A methionine on a loop of the bacterial septation protein SpoVG marks the site addressed here. The surrounding strands offer a mixture of hydrophobic, polar and charged side chains to the binder, a nanobody of 126 residues.

Target sequence: MQIRVKIHKVFQNTGAMKAVASVTVDEAFAIHGVKLIETNAGRFASMPNEIRKDKDGNEVHRDVCHPVSSSARKEFEDALFAAYDEVVAVKAE

Starting nanobody: EVQLVESGGGLVQAGDSLRLSCTASGRTVSNYFVAWFRQAPGKEREFVSVIHSRFGATDYADSVRGRFSISADSAKNTVYLQMNSLKPEDTAVYYCAVDLDDNYYDYISDEEYKHWGQGTQVTVSS

This is the structural model for those sequences.
Amino acid sequence: MQIRVKIHKVFQNTGAMKAVASVTVDEAFAIHGVKLIETNAGRFASMPNEIRKDKDGNEVHRDVCHPVSSSARKEFEDALFAAYDEVVAVKAE
Amino acid sequence: EVQLVESGGGLVQAGDSLRLSCTASGRTVSNYFVAWFRQAPGKEREFVSVIHSRFGATDYADSVRGRFSISADSAKNTVYLQMNSLKPEDTAVYYCAVDLDDNYYDYISDEEYKHWGQGTQVTVSS
Repeated sequence: MQIRVKIHKVFQNTGAMKAVASVTVDEAFAIHGVKLIETNAGRFASMPNEIRKDKDGNEVHRDVCHPVSSSARKEFEDALFAAYDEVVAVKAE
Repeated sequence: EVQLVESGGGLVQAGDSLRLSCTASGRTVSNYFVAWFRQAPGKEREFVSVIHSRFGATDYADSVRGRFSISADSAKNTVYLQMNSLKPEDTAVYYCAVDLDDNYYDYISDEEYKHWGQGTQVTVSS
């Protein structure tokens, strides 16, 4: 799977959202609204999502799209993290 | 079906503070970027501040950084802009806006936002 990442914004505050990105898969599909989230438990990609209400009226988040295997998720996230780390390293110089 | 209503504007003197509120109805907005923009007479609308409440992201235009603070009360579906050390240059109509398309490119561009409040006037006299 070929993954290309464009980092649109890096946040410098103390919140969990570190970046907003677009990810192109296999030179064929672009996924917008991908967010790099970092907590004390680690980093992950938050996919573009929508809010739905469950039968109890509680809000739940439903991904519009997502990697469908653990290996695909790892490839997707590793590419996102590498792109972010590169941008942050350049700005720290 | 999302509706945004700004409040809290007024006439103040330079150095004063004001807090603006933007209350959303119809949709919960904490999962999206909610921004403040402003437009002075004869000028283009410009970005002021943005918040993503779910993940705690904030940003500010350079002209207001250190003086303005954006926050949210998600239980009230409301975003606040605390404006301190106001200057005559801050005089404008202030608008809140939300981008409900979670395919976002650029939160500082007013073209990314399809839902806008009516605006609230802030006037800072010297």

All structures and binding effects described here are computed, not measured. Residues are numbered sequentially along each chain, with no antibody numbering scheme.

## Trial 1: A57I

The nanobody's A57, in CDR2, rests against target F11 and M17. Changing it to isoleucine is predicted to impair binding severely. No reliable pose emerges, perhaps because a branched side chain cannot fit where a methyl group sat.

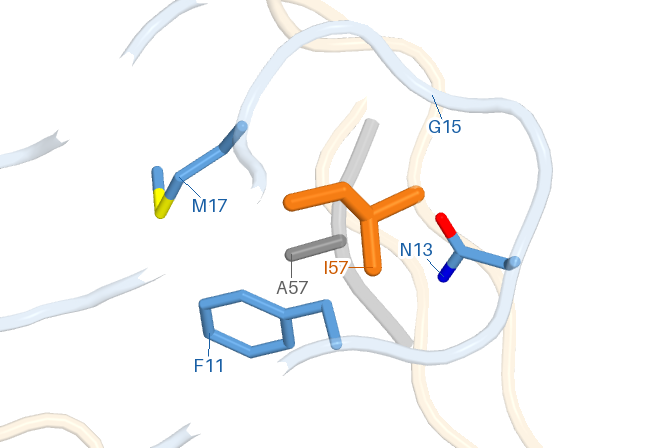
A57I near target F11, N13, G15 and M17, with the old side chain gray, the new one orange and target residues blue. The close-ups each come from a single predicted structure, whose polar contacts are dashed; the text follows the consensus of the predictions, so the two can differ.

## Trial 2: N31F

In CDR1, N31 hydrogen-bonds to target N49 and lies against I51 and H61. With phenylalanine here, the variant underperforms in silico. Its placement is uncertain, but the ring cannot keep that hydrogen bond and may be too bulky.

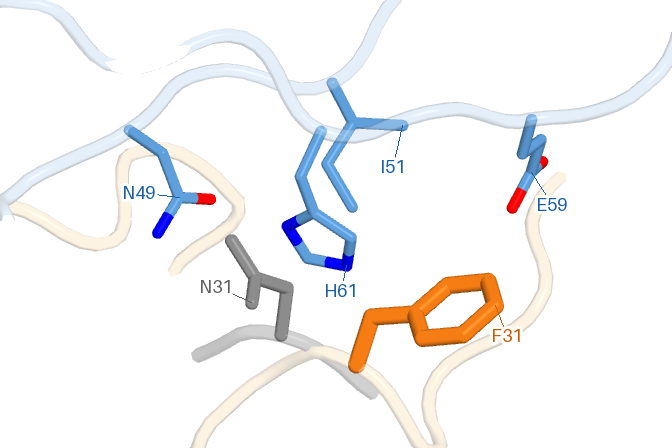
N31F beside target N49, I51, E59 and H61.

## Trial 3: Y107R

CDR3 residue Y107 leans on target K9 and F11. Arginine is expected to reduce affinity. The complex cannot be modelled with confidence; plausibly, a positive charge is unwelcome beside K9.

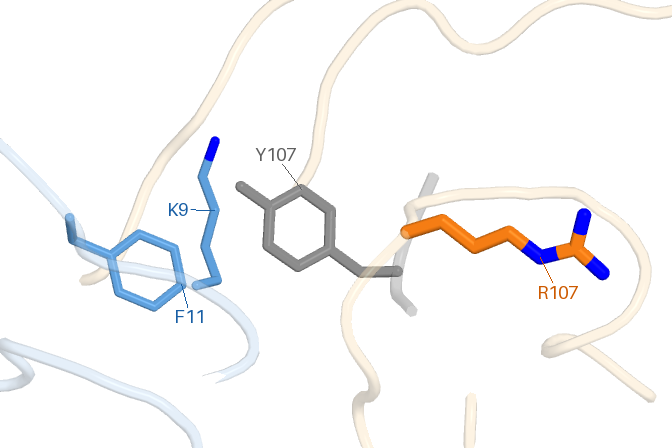
Y107R, superposed on the earlier design's pose, with target K9 and F11.

## Trial 4: F55W

F55, in CDR2, pairs its backbone with target A16 and M17 and touches M17, K35, I37 and S46. Tryptophan is predicted to stabilize the complex, and this variant becomes the current lead. W55 keeps the backbone pairing and the packing on M17 and I37, while trading K35 and S46 for F44. The larger ring probably covers this hydrophobic patch better.

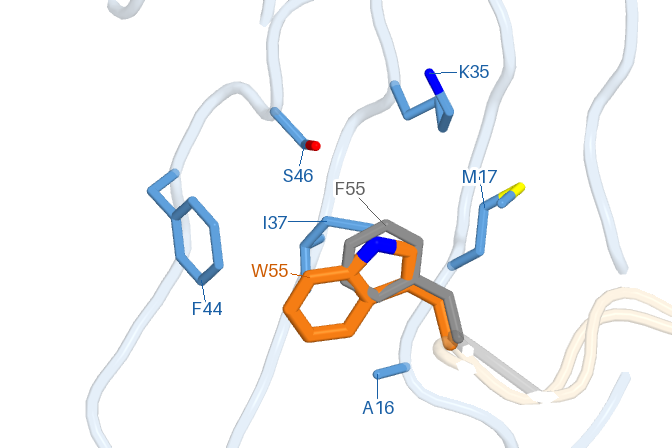
F55W among target A16, M17, K35, I37, F44 and S46.

## Trial 5: D99L

D99, in CDR3, has no lasting contact with the target. Its change to leucine is predicted to be strongly deleterious. L99 makes no steady contact either, yet hydrogen bonds disappear from binder T28 to target E59, N31 to N49, and W55 to M17. Binder R27 also comes near the like-charged target K53. The effect seems indirect, perhaps through altered loop shape.

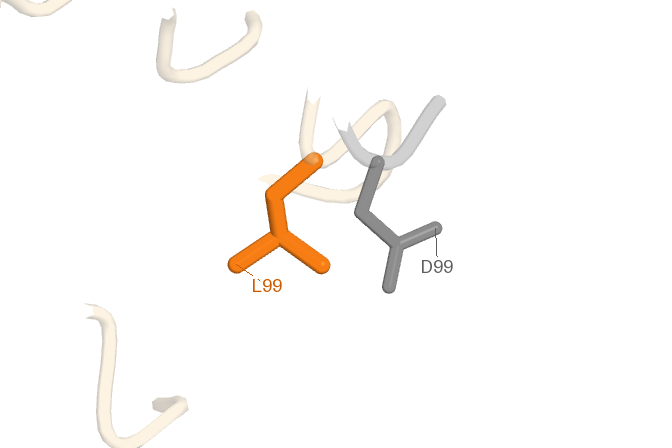
D99L, with the old binder superposed on the new pose and no target residue near enough to draw.

## Trial 6: Y107F

This change removes the hydroxyl from Y107, which sits on target K9 and F11. The variant outperforms the current lead in silico and replaces it. F107 keeps both contacts, although binder D102 loses its hydrogen bond to target N49. The contacts do not explain the gain, though a nonpolar side chain may suit F11 and the hydrocarbon stem of K9.

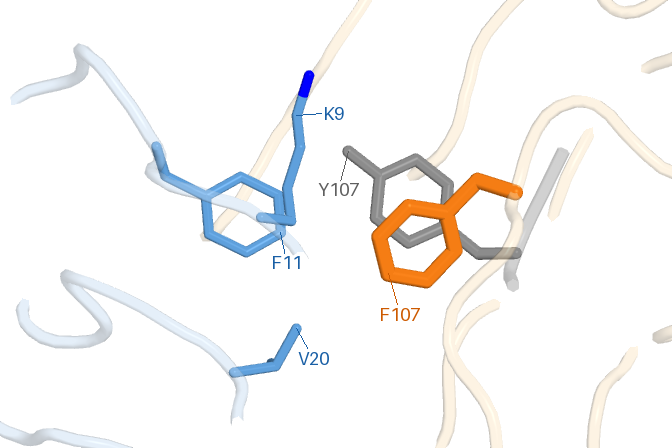
Y107F with target K9, F11 and V20.

## Trial 7: D102T

D102, in CDR3, forms a salt bridge with target K35. Threonine is predicted to be neutral, so the current lead stays. T102 instead makes a backbone hydrogen bond with target G33, which may offset the missing charge pair.

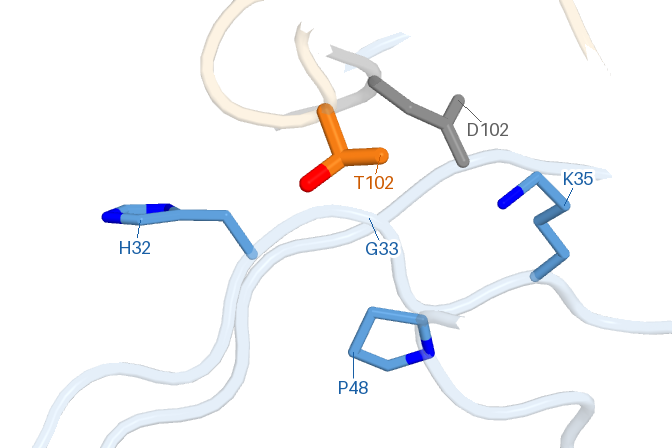
D102T near target H32, G33, K35 and P48.

## Trial 8: D102S, Y104D and F107M

These CDR3 changes come together. Beforehand, D102 pairs with target K35, Y104 has no steady partner, and F107 touches K9 and F11. The combination is expected to enhance affinity and is carried forward whole.

S102 only grazes target H32, G33, P48 and N49. D104 takes over the K35 salt bridge and packs against V20, while M107 touches K9. Moving the acid may suit the loop better, but this trial cannot credit any single change.

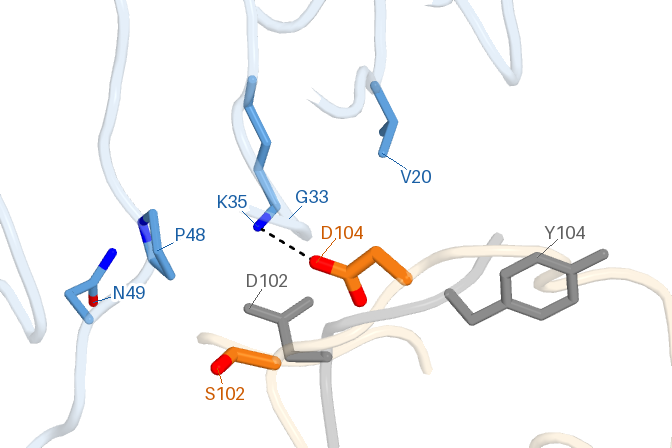
D102S and Y104D with target V20, G33, K35, P48 and N49.

## Trial 9: R54I

R54, in CDR2, hydrogen-bonds to target N49 and H61 and also lies against H61. Isoleucine is predicted to destabilize the complex greatly. No dependable pose is found, and the likely reason is that isoleucine has neither arginine's reach nor its hydrogen-bond donors.

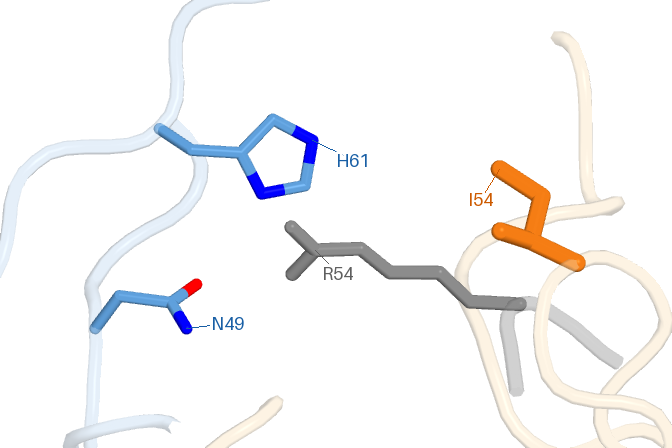
R54I beside target N49 and H61.

## Trial 10: T28L, R54G and Y105D

In the current lead, CDR1 residue T28 touches target I51 and E59 and hydrogen-bonds to E59. R54 bonds to N49 and H61, and CDR3 residue Y105 rests on H8. Changing them together is expected to reduce affinity sharply, and leaves the pose unresolved. Losing R54 could be enough, given trial 9, but the contributions cannot be separated.

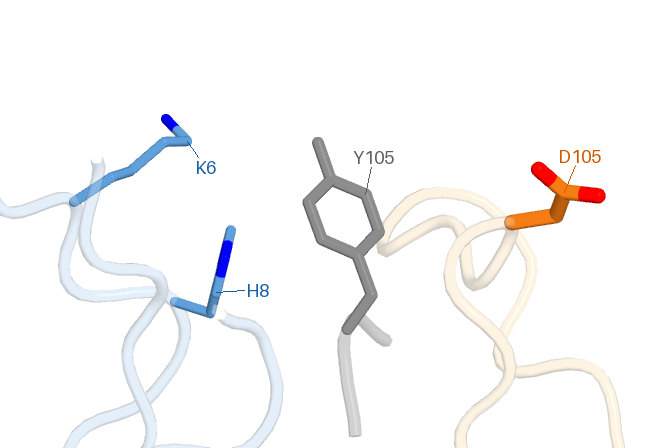
Y105D, superposed on the earlier design's pose, with target K6 and H8.

## Trial 11: M107F

M107, which touches target K9, returns to phenylalanine. The variant performs about as well in silico, and the current lead keeps methionine. F107 regains target F11, binder N103 gains a backbone hydrogen bond to H8, and Y105 meets V20 and G33, but the D104 salt bridge to K35 goes. The tie suggests that the gain in trial 8 came mainly from the changes at 102 and 104.

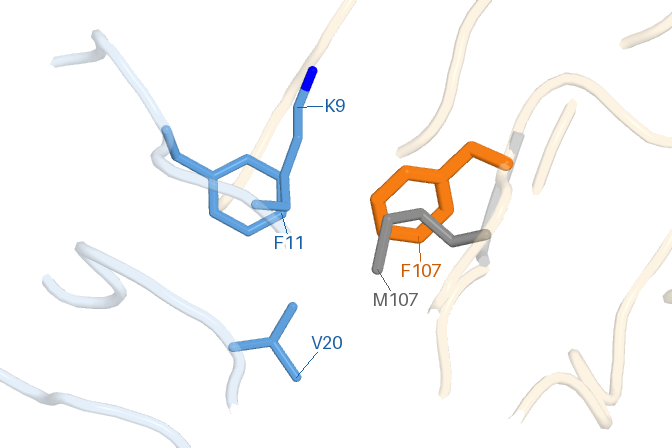
M107F with target K9, F11 and V20.

## Trial 12: T28I

T28, which touches target I51 and hydrogen-bonds to E59, now changes alone. For isoleucine, the prediction is badly impaired binding. I28 holds no steady contact, and binder N31 and R54 both lose their hydrogen bonds to target N49. The threonine hydroxyl may therefore position this whole side of the interface.

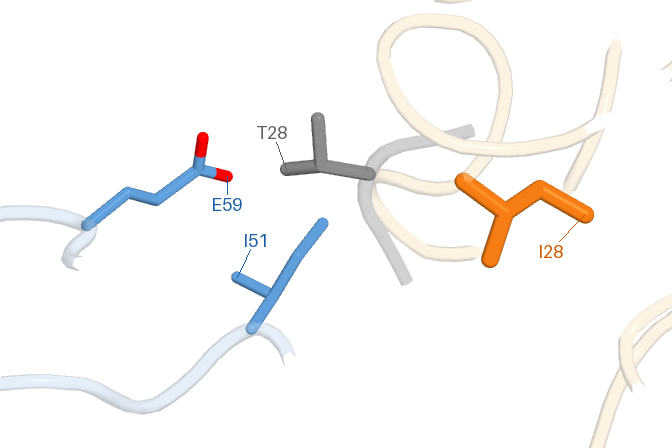
T28I near target I51 and E59.

## Trial 13: N31D

N31 bonds to target N49 and touches I51 and H61. Aspartate, similar in shape but charged, is predicted to be deleterious. D31 keeps the packing and hydrogen-bonds to H61 instead, but sits close to the negative E59. Binder Y32 gains contact with I51 as T28 loses it, F33 leaves V20, and R54 releases N49. Repulsion and the loss of the amide's donor probably both contribute.

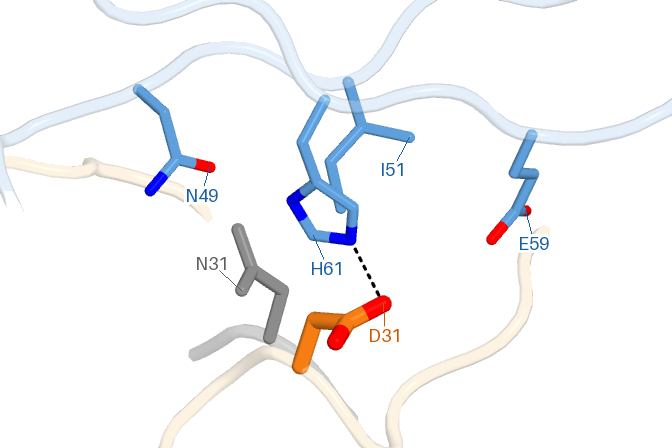
N31D among target N49, I51, E59 and H61.

## Trial 14: D99L

D99 still has no steady target contact, and leucine is now tried with S102, D104 and M107 in place. The change is predicted to improve binding, giving a new current lead.

L99 makes no lasting contact itself, but binder N103 gains backbone hydrogen bonds to target H8, S22 and H32, while D104 loses its salt bridge to K35. The altered CDR3 may settle differently against the strands. Set beside trial 5, this shows that a change's predicted effect can reverse when nearby residues differ.

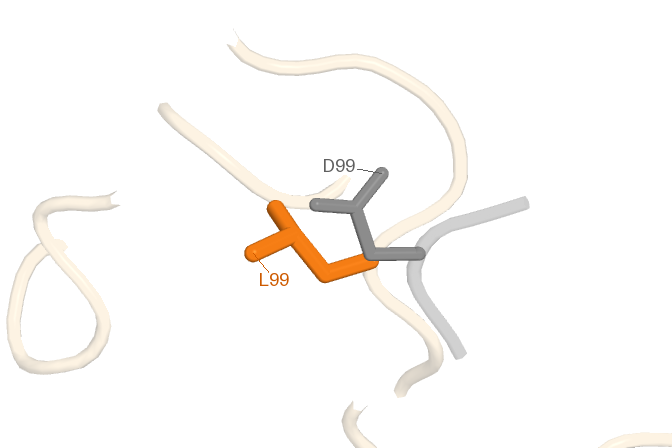
D99L, with no target residue close enough to be drawn.

## Trial 15: S102G

S102 now only brushes target H32. Glycine underperforms by a wide margin in silico. G102 has no steady contact, and although the D104 salt bridge to K35 returns, binder N103 loses its bond to H8, R54 its bond to N49, and T28 its contact with I51. Glycine's flexibility may loosen the loop.

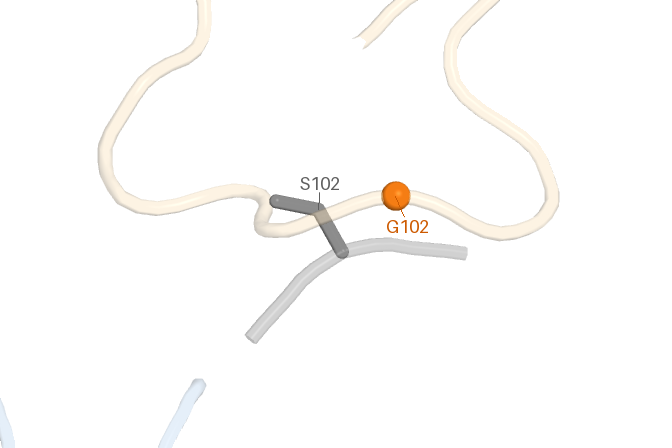
S102G, with the old binder superposed on the new pose and no target residue within drawing range.

## Trial 16: T58I

T58, in CDR2, makes a backbone hydrogen bond to target N13. Isoleucine is expected to leave affinity essentially unchanged and is not kept. The bond survives, presumably because it does not depend on the side chain.

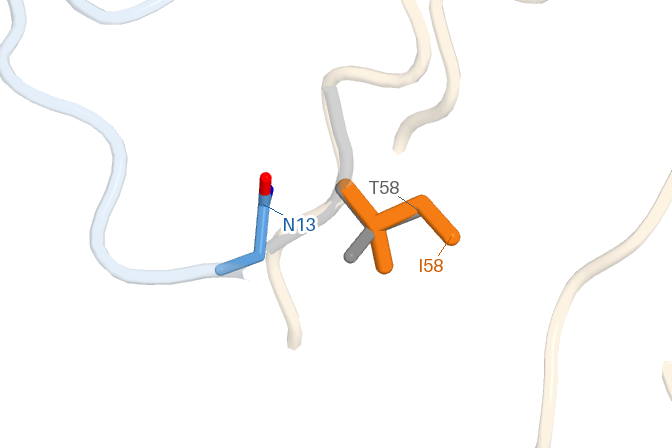
T58I beside target N13.

## What the target wants

The best design comes from trial 14 and carries F55W, D99L, D102S, Y104D and Y107M. It far outperforms the start in silico, with a confidently modelled interface.

Final nanobody: EVQLVESGGGLVQAGDSLRLSCTASGRTVSNYFVAWFRQAPGKEREFVSVIHSRWGATDYADSVRGRFSISADSAKNTVYLQMNSLKPEDTAVYYCAVLLDSNDYDMISDEEYKHWGQGTQVTVSS

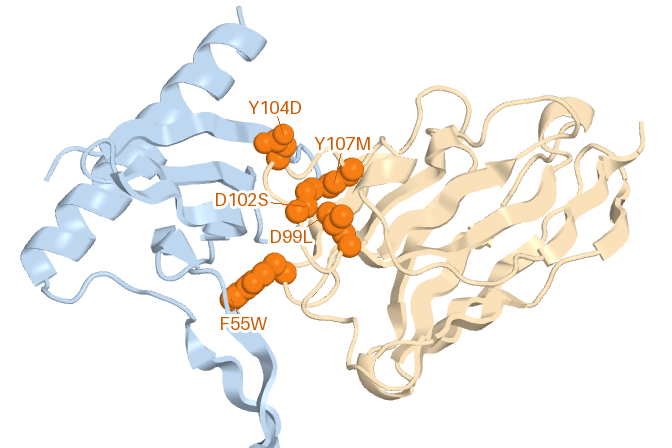
The final complex, with the target pale blue, the binder pale orange and side chains that differ from the start as orange spheres.

Around target M17, the predictions favor close hydrophobic packing: tryptophan at binder position 55 to reach I37 and F44, and a small alanine at 57, alongside the untested F33 and H52. Against target K9 and F11, position 107 does best with methionine or phenylalanine, while arginine fares poorly. Binder D59 also pairs with K9 in the final model.

Around target N49, E59 and H61, the predictions favor the hydrogen-bonding side chains of binder T28, N31 and R54. Avoid hydrophobic replacements there, and an acid next to E59.

Along the strands, CDR3 is modelled binding through the backbone of N103 and D104, with Y105 on target V20 and G33; a salt bridge to K35 appears dispensable. The predictions disfavor glycine at 102 and favor leucine at 99 only in the remodelled loop, so even positions with little target contact need judging together with their neighbors.